The target here is a dinitrogenase iron-molybdenum cofactor biosynthesis domain-containing protein from Bacteria, possibly one domain of a longer chain. The binder is a 94-residue helical minibinder. Structures and binding changes alike are computed predictions, and no measurement has confirmed them.

Target sequence: MKIAVTSQNRRNITEHAGKCRKFWIYDIEQNRISGRTLLELPIEQSFHQSPPQQAHPLDTVQVLIAGSMGPGLQQRLAAKGIIALVTAETDPDQAVAAYLQGTLSPRGVACTHDHGHDDAHPHAHDH

Starting design: SKYKKLYEKTKDYLENIVSLLKELGISLKEFIDFGEEKGYKDYEQADEFYDYYLENKGADEDLLNKIQQNYWSINDYGITDKEILEIMYYYYLQ

This is the structural model for those sequences.
């Protein structure tokens, strides 16, 4: 199993998944992290720039984790059977470990600065 | 002016970028000139600026990423690099 995490600075989970070009690709064996590799995309292969009907380098992953993600990208990933997760966690290793343990805290679905989805009013962190 | 609505929508992100550039020791004029040298290609300024200053100037990657994320928030309105840099020139350098 492969899990992708957006990470433009290679240290933290990045917001705006559709524009991201750097991803940690985690290899998972027997519910454990067995390794990770940095995937770097040219700008024309970001989700924002690439046509949704073309083969994409991230088509081989089962999960994509980001700090924020637009509803269009979420629908695109769902159509390919990729689980789209948005988290407030900023450490890629911690987010993947939490996902594997079933403890990863979801974040609101605000992918742009002018959108707020506030379904759980005490936990609205859509800024 | 032509850009007043766009400026008012994006003012907080623009001010963040100006402040972060100052923290990096990079003037707003240098940021705008960088985009002019690249020919104002659509939606490439944030990525090209990040890559160039990280690779060639050893700039703080966390500050560069914060600039990039604020700039992407402006691009999310459908505002092009040319428009962003013209707004920055008009409201912050004029």
């Amino acid at each position: 199993m492969k899990i992708a995490v957006t990470s433009q600075n290679r240290r933290n989970i990045t917001e705006h998944a559709g524009k991201c070009r750097k991803f940690w690709i985690y290899d998972i064996e027997q519910n454990r992290i067995s390794g990770r590799t940095l995937l770097e995309l040219p700008i024309e292969q970001s989700f924002h720039q690439s046509p949704p009907q073309q083969a994409h380098p991230l088509d081989t992953v089962q999960v994509l984790i980001a700090g924020s993600m637009g509803p269009g990208l979420q629908q695109r990933l769902a159509a390919k059977g990729i689980i789209a997760l948005v988290t407030a966690e900023t450490d890629p290793d911690q987010a993947v470990a939490a996902y594997l343990q079933g403890t990863l805290s979801p974040r609101g679905v605000a992918c742009t600065h002018d959108h707020g989805h506030d379904d759980a009013h005490p936990h609205a962190h859509d800024h | 002016s032509k850009y007043k609505k766009l400026y008012e929508k994006t003012k907080d992100y623009l001010e963040n970028i100006v402040s972060l550039l100052k923290e990096l020791g990079i003037s707003l004029k240098e940021f705008i000139d960088f985009g002019e040298e690249k020919g104002y290609k659509d939606y490439e300024q944030a990525d090209e600026f990040y890559d160039y200053y990280l690779e060639n100037k050893g700039a703080d990657e966390d500050l560069l990423n914060k600039i990039q994320q604020n700039y992407w928030s402006i691009n999310d309105y459908g505002i092009t690099d040319k428009e962003i840099l013209e707004i920055m020139y008009y409201y912050y350098l004029q």

How does the starting design sit? Its third and fourth helices, with the loop just before the third, cover a patch built mostly from target loops. The patch is rich in positive charge, and the binder meets it with acids: Asp47 and Asp51 form salt bridges with the target's Arg21, Glu61 with Arg10, and Asp62 with Arg11. Between them, binder Tyr50 hydrogen-bonds to the backbone of target Gln8, and Trp72 lies across Gln8, His16, Lys19 and Cys20. Gln69 leans on Thr14, Ser73 hydrogen-bonds to His16, and Glu44 covers Ile43.

Begin in the loop before helix 3, where binder Tyr43 only grazes the target's His48. Tyr43 to Asp: keep or toss, binding-wise?

Keep; binding is predicted to improve by a large margin, and the mutant becomes the running best. Asp43 now hydrogen-bonds to His48 and rests against it. A small, acidic side chain probably suits a polar histidine better than a bulky aromatic ring that makes little of the contact. Nearby, Glu48 picks up contact with Ile43, while Glu44 gives it up.

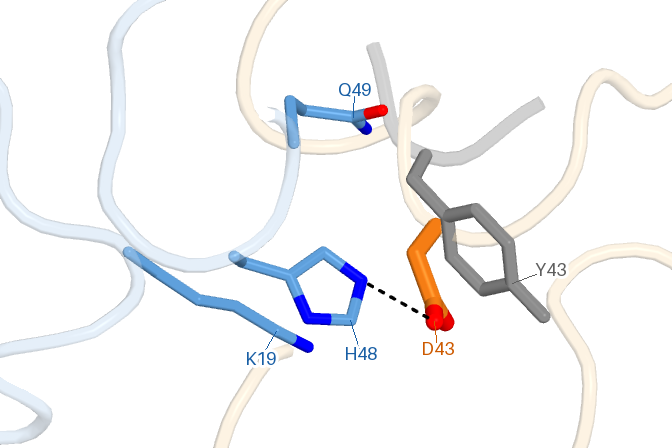
Close-up of Tyr43 to Asp, with the old side chain in gray, the new one in orange and the target's Lys19, His48 and Gln49 in blue. The close-ups each come from a single predicted structure, whose polar contacts are dashed; the text goes by what most predictions agree on, which may be fewer bonds.

Now helix 4, where binder Ser73 sits at the edge of the target's His16 with only slight contact. What's the predicted binding outcome of Ser73 to His?

A reduction, so Asp43 stays in the running best without this mutation. His73 does lie against His16, but Asp43 loses its packing on His48. The larger side chain may disturb the fit more than its extra contact repays.

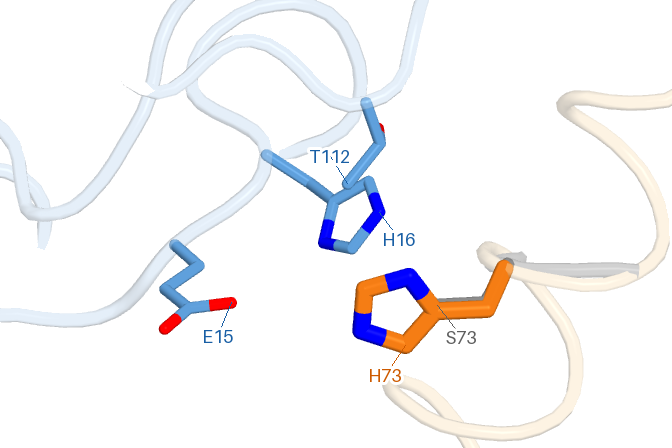
Close-up of Ser73 to His, the old binder laid onto the new pose, with the target's Glu15, His16 and Thr112.

On helix 3, binder Asp51 holds a salt bridge with the target's Arg21. Assess whether the Asp51 to Phe mutant is likely to gain or lose affinity for the target.

Likely to lose affinity, by the prediction, so Asp51 stays. Phe51 finds no lasting contact, the binder shifts in its modelled pose, and Asp43 lets go of His48. Phenylalanine carries no charge to offer an arginine, which plausibly accounts for much of the loss.

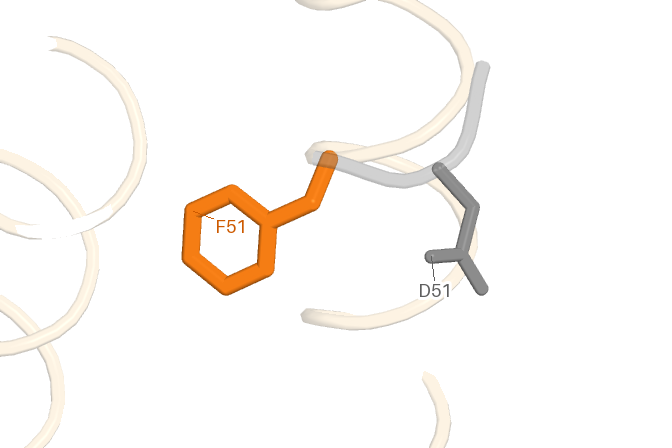
Close-up of Asp51 to Phe, the old binder laid onto the new pose, with no target residue close enough to be drawn.

One residue back, binder Tyr50 hydrogen-bonds to the backbone of target Gln8 and also to Lys22. Tyr50 to Asn: keep or toss, binding-wise?

Toss; binding is predicted to worsen greatly. The model no longer settles on a trustworthy placement, so there are no new contacts to interpret. Asparagine is polar but much smaller than tyrosine and has no aromatic ring, so it may simply be unable to fill the same role.

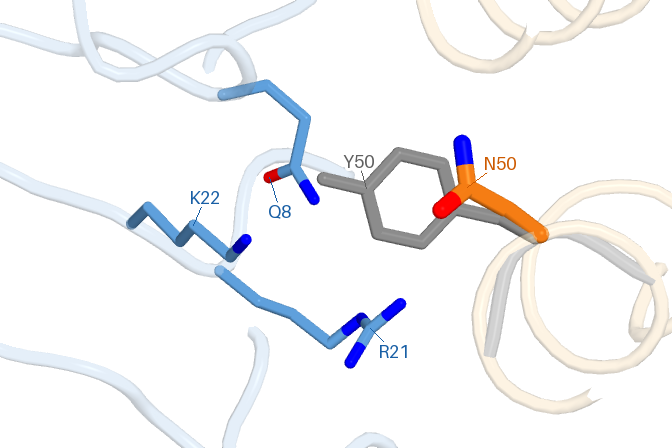
Close-up of Tyr50 to Asn, the mutant laid onto the earlier design's pose, with the target's Gln8, Arg21 and Lys22.

Also on helix 3, binder Glu48 lies against the target's Ile43. Asp keeps the negative charge on a shorter side chain. What's the predicted binding outcome of Glu48 to Asp?

A reduction, and Glu48 remains. Asp48 has no steady contact with the target, although Glu44 moves onto Ile43 in its place. With the charge unchanged, the lost reach is the likelier culprit.

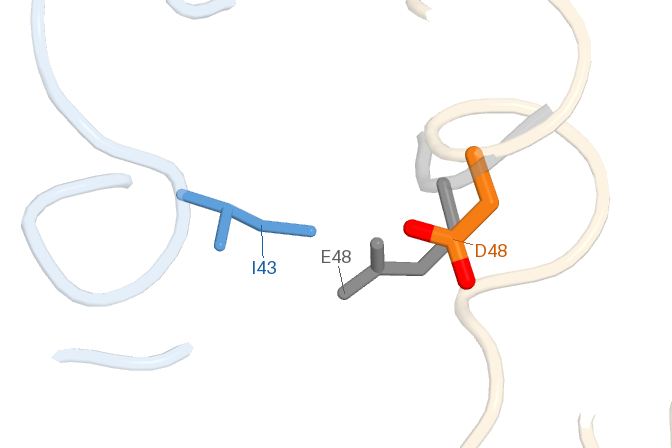
Close-up of Glu48 to Asp, with the target's Ile43.

Try the same position with a long side chain of opposite charge, starting again from Glu48 against Ile43. Assess whether the Glu48 to Lys mutant is likely to gain or lose affinity for the target.

Likely to gain affinity, according to the prediction, and Lys48 joins Asp43 in the running best. Lys48 still covers Ile43, as a long, partly greasy side chain can. Asp43 no longer packs on His48, though, and the listed contacts don't show why lysine outdoes glutamate.

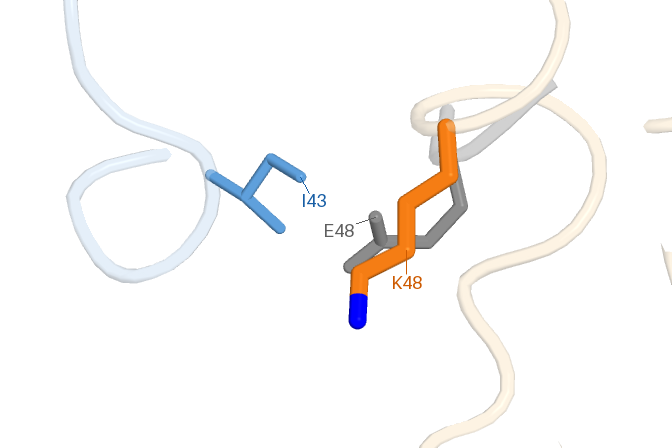
Close-up of Glu48 to Lys, with the target's Ile43.

Back on helix 4, binder Asn65 rests on the target's Gln8 and Asn9. Asn65 to Ser: keep or toss, binding-wise?

Toss; binding is predicted to worsen, and Asn65 stays. Ser65 still touches Asn9 but not Gln8. Tyr50 and Gln68 move onto Gln8, while Gln69 turns to Thr14 and drops its contacts with Glu15 and His16. Serine is smaller, so it may leave a gap to which its neighbors adjust poorly.

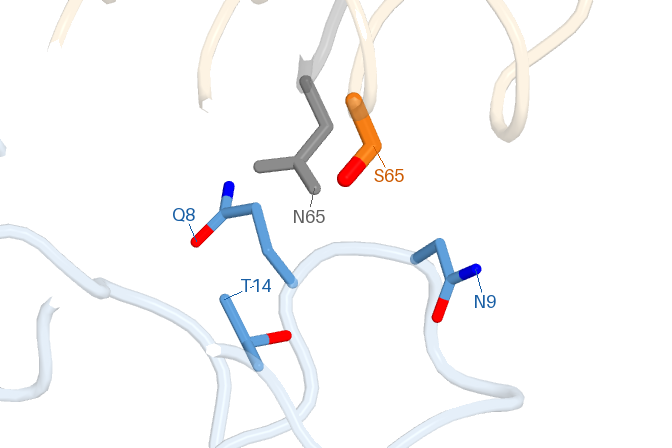
Close-up of Asn65 to Ser, with the target's Gln8, Asn9 and Thr14.

Binder Gln68, on the same helix, makes only marginal contact with the target's Gln8 and Arg21. What's the predicted binding outcome of Gln68 to Val?

An improvement, and Val68 is carried forward with Asp43 and Lys48. Val68 itself holds no steady contact. Around it, Tyr50 and Trp72 pack on Gln8 and Asn75 hydrogen-bonds to Lys19, but Tyr50 loses its hydrogen bond to Lys22, Asp62 its packing on Arg11, and Asn65 its hold on Gln8. With gains and losses so mixed, the contacts don't settle the reason.

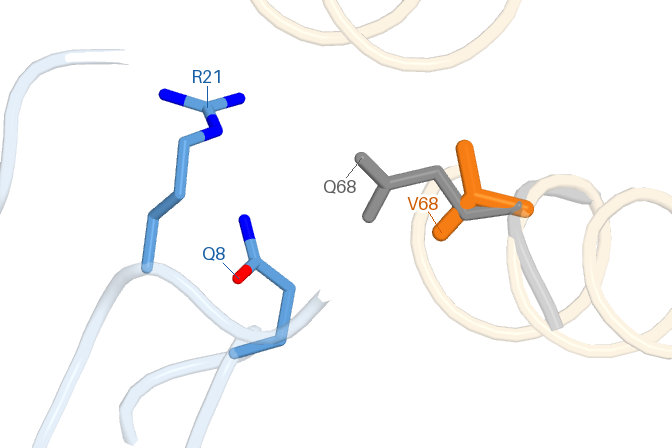
Close-up of Gln68 to Val, with the target's Gln8 and Arg21.

In this new running best, binder Asn65 rests on the target's Asn9 alone. Assess whether the Asn65 to Asp mutant is likely to gain or lose affinity for the target.

Likely neither; predicted affinity about holds, and Asn65 is retained. Asp65 rests on Asn9 just as before. The two side chains are nearly the same size, and the added negative charge finds no new partner here, which fits a flat result.

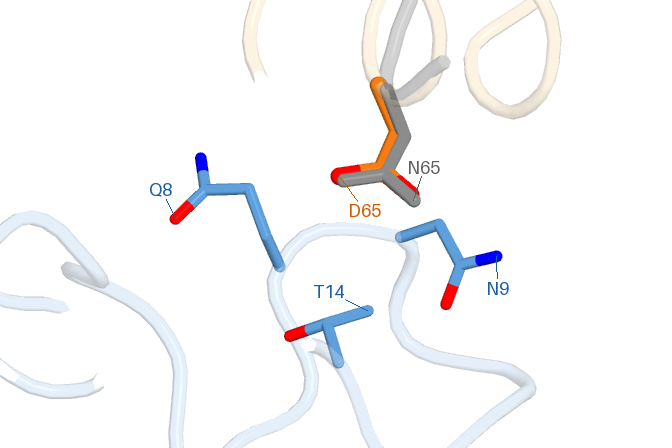
Close-up of Asn65 to Asp, with the target's Gln8, Asn9 and Thr14.

Far from the main contacts, on helix 1, binder Tyr13 has no steady hold on the target. Tyr13 to Gln: keep or toss, binding-wise?

Either. Binding is predicted to be about the same, and the running best keeps Tyr13. Gln13 makes no steady contact either, so swapping an aromatic side chain for a polar one probably changes little at the interface.

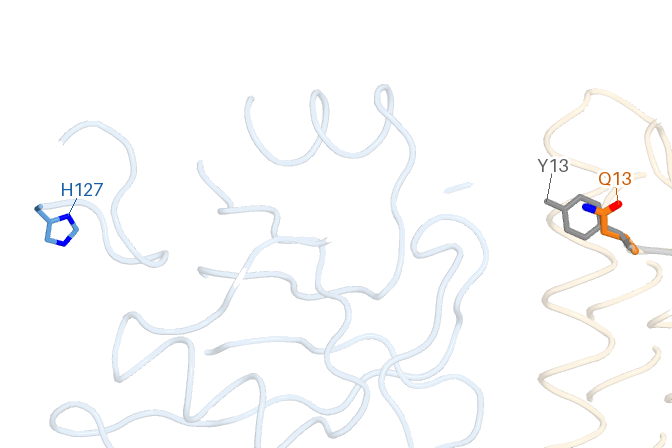
Close-up of Tyr13 to Gln, with the target's His127.

Near the end of helix 4, binder Asp76 hydrogen-bonds to the target's His16. What's the predicted binding outcome of Asp76 to Gln?

No meaningful shift, and Asp76 stays. Gln76 lies against His16, His113 and His127 instead. Asp47 gains a salt bridge with Lys19, while Asn75 loses its hydrogen bond there. Gln69 trades its side-chain hydrogen bond to His16 for one from its own backbone, and its side chain bonds to the backbone of Glu15. These exchanges may roughly cancel.

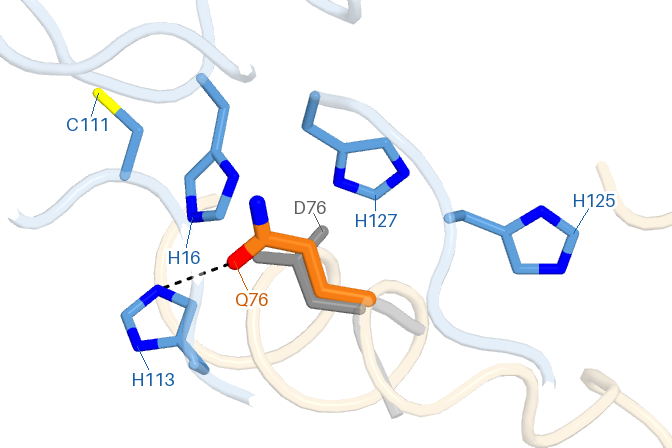
Close-up of Asp76 to Gln, the old binder laid onto the new pose, with the target's His16, Cys111, His113, His125 and His127.

Next along helix 4, binder Tyr77 has no steady target contact. Assess whether the Tyr77 to Gln mutant is likely to gain or lose affinity for the target.

Likely neither; predicted affinity stays about level, and Tyr77 remains. Gln77 is equally detached from the target, so there is little direct contact for the mutation to alter.

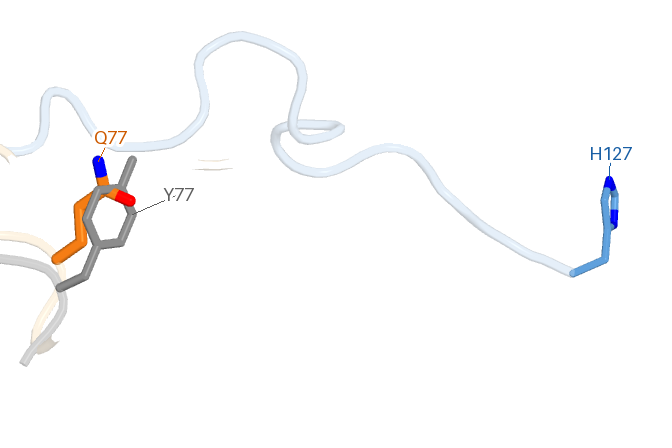
Close-up of Tyr77 to Gln, with the target's His127.

Binder Asn75, two positions earlier, hydrogen-bonds to the target's Lys19. Gln offers the same amide on a longer side chain. Asn75 to Gln: keep or toss, binding-wise?

Either. Binding is predicted to be about unaffected, and Asn75 is kept. Gln75 holds the same hydrogen bond to Lys19, and Gln69 adds one to the backbone of Glu15. The shared amide chemistry probably explains why so little changes.

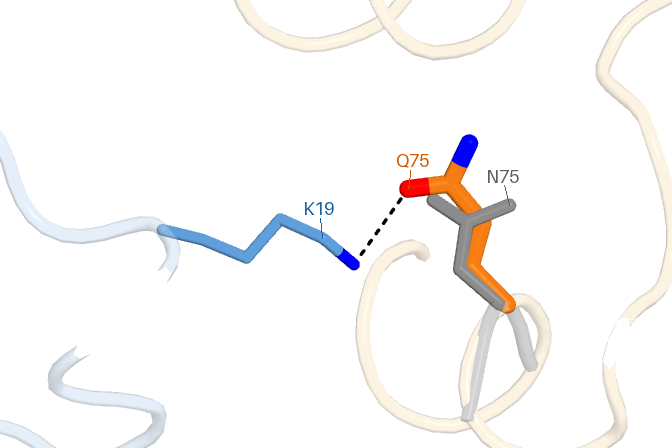
Close-up of Asn75 to Gln, the old binder laid onto the new pose, with the target's Lys19.

Return to binder Tyr50, which now packs on the target's Gln8 and hydrogen-bonds to its backbone. What's the predicted binding outcome of Tyr50 to Asp?

A large reduction, so Tyr50 stays. Asp50 scarcely meets Gln8 and the pose shifts. Asp47 gains a hydrogen bond to Gln8 and Asp51 a salt bridge with Lys22, but Lys48 leaves Ile43, and Glu61 leaves both Asn9 and Lys22. As with asparagine, a small polar side chain seems no substitute for the large aromatic one, and here negative charge doesn't rescue it.

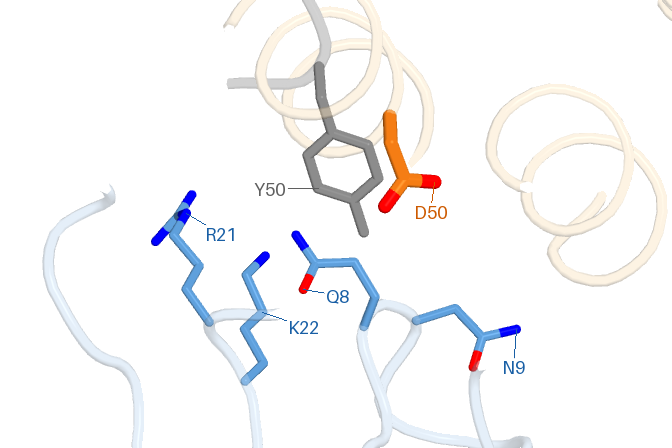
Close-up of Tyr50 to Asp, with the target's Gln8, Asn9, Arg21 and Lys22.

At binder Glu61, on helix 4, salt bridges run to the target's Arg10 and Lys22, and the side chain also rests on Asn9. Assess whether the Glu61 to Leu mutant is likely to gain or lose affinity for the target.

Likely to lose affinity, the prediction says, and Glu61 is retained. Leu61 still covers Asn9 and Arg10, and Tyr50 now packs on Lys22, but both salt bridges are gone. Leucine can supply bulk but not charge, a likely handicap beside two basic residues.

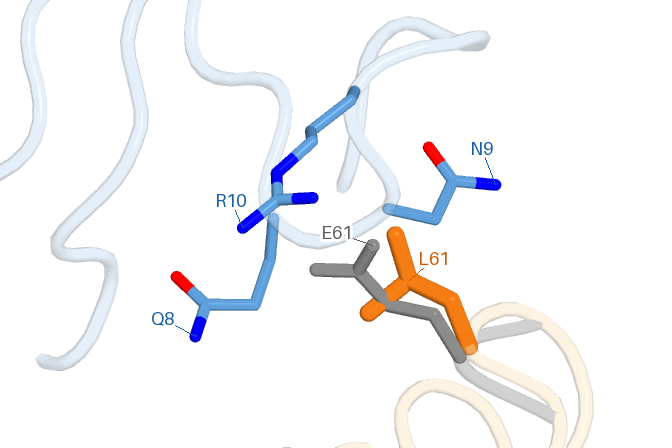
Close-up of Glu61 to Leu, the old binder laid onto the new pose, with the target's Gln8, Asn9 and Arg10.

Midway along helix 4, binder Gln69 packs on the target's Glu15 and hydrogen-bonds to His16. Gln69 to His: keep or toss, binding-wise?

Toss; binding is predicted to worsen greatly. Curiously, His69 keeps both of those contacts and adds packing on His16. The trouble appears elsewhere: the pose shifts, Tyr50 loses Gln8 and Lys48 loses Ile43. The ring's different shape may force that shift, though the local contacts alone don't show it.

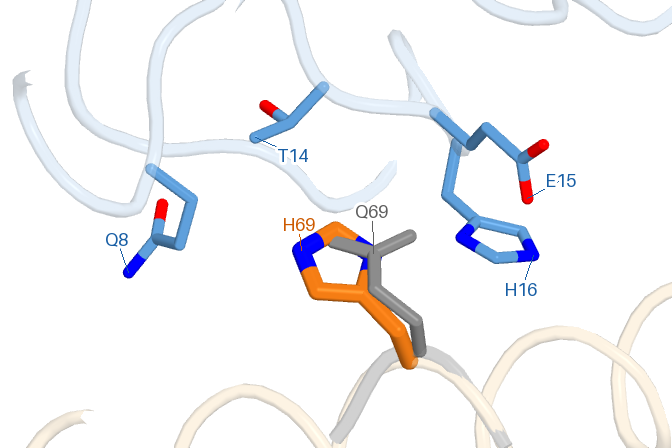
Close-up of Gln69 to His, with the target's Gln8, Thr14, Glu15 and His16.

Helix 1 again: binder Tyr13 still has no steady target contact, and this time the replacement is positively charged. What's the predicted binding outcome of Tyr13 to Lys?

No meaningful shift, so Tyr13 remains. Lys13 also lacks a steady contact, and the position seems as indifferent to charge as it is to the polar glutamine.

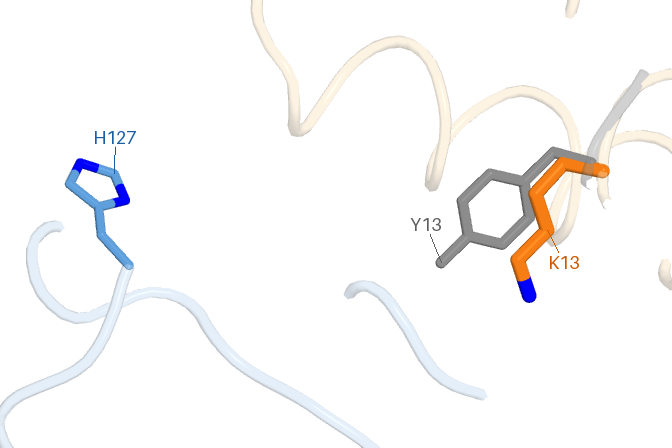
Close-up of Tyr13 to Lys, with the target's His127.

Consider binder Gln69 once more, with its packing on the target's Glu15 and its hydrogen bond to His16. Assess whether the Gln69 to Arg mutant is likely to gain or lose affinity for the target.

Likely to lose affinity, and by a wide predicted margin; Gln69 stays. The model gives no dependable pose, so the new contacts can't be read. Arginine is longer and charged, and either feature could be hard to fit here, even with acidic Glu15 nearby.

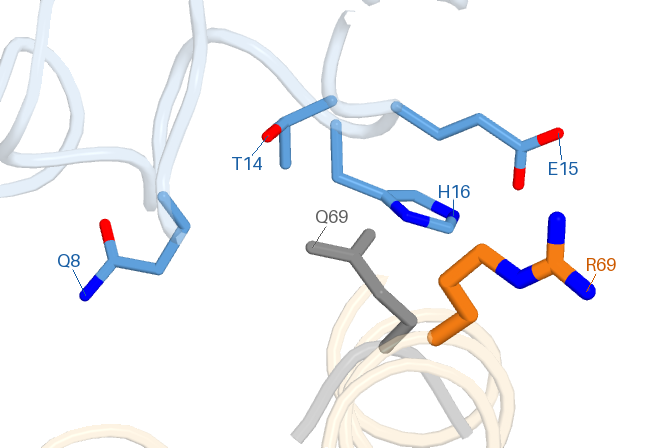
Close-up of Gln69 to Arg, with the target's Gln8, Thr14, Glu15 and His16.

The overall best therefore carries three mutations, Tyr43 to Asp, Glu48 to Lys and Gln68 to Val, and is predicted to bind far better than the starting design.

Final design: SKYKKLYEKTKDYLENIVSLLKELGISLKEFIDFGEEKGYKDDEQADKFYDYYLENKGADEDLLNKIVQNYWSINDYGITDKEILEIMYYYYLQ

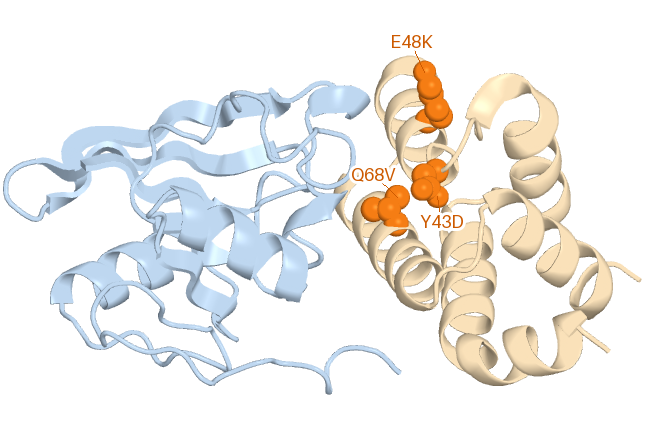
The whole final complex, with the target in pale blue, the binder in pale orange and the side chains that differ from the start as orange spheres.

What does this target want from a binder? The predictions favor acids facing its basic patch: Asp51 toward Arg21, and Glu61 toward Arg10 and Lys22, where uncharged replacements do worse. Asp47 and Asp62 make similar salt bridges but are never varied, so their importance is only inferred, as is that of Trp72 with its broad packing.

Position 50 favors a large aromatic that can hydrogen-bond, as tyrosine does with Gln8; small polar or acidic substitutes are costly. Position 69 favors glutamine, with both histidine and arginine predicted to be much worse. At 48, a side chain long enough to cover Ile43 helps: lysine beats glutamate, and the shorter aspartate falls behind. At 43, aspartate suits His48 better than tyrosine.

Position 65 accepts asparagine or aspartate but not serine, and serine is preferred to histidine at 73. Valine helps at 68 for reasons the contacts leave open. Positions 13, 75, 76 and 77 tolerate the changes tried, so they offer some freedom. Above all, avoid trading a charge that has a partner for greasy bulk, and don't judge a mutation by its own contacts alone: His73 and His69 both touch the target well, yet both are predicted to weaken binding.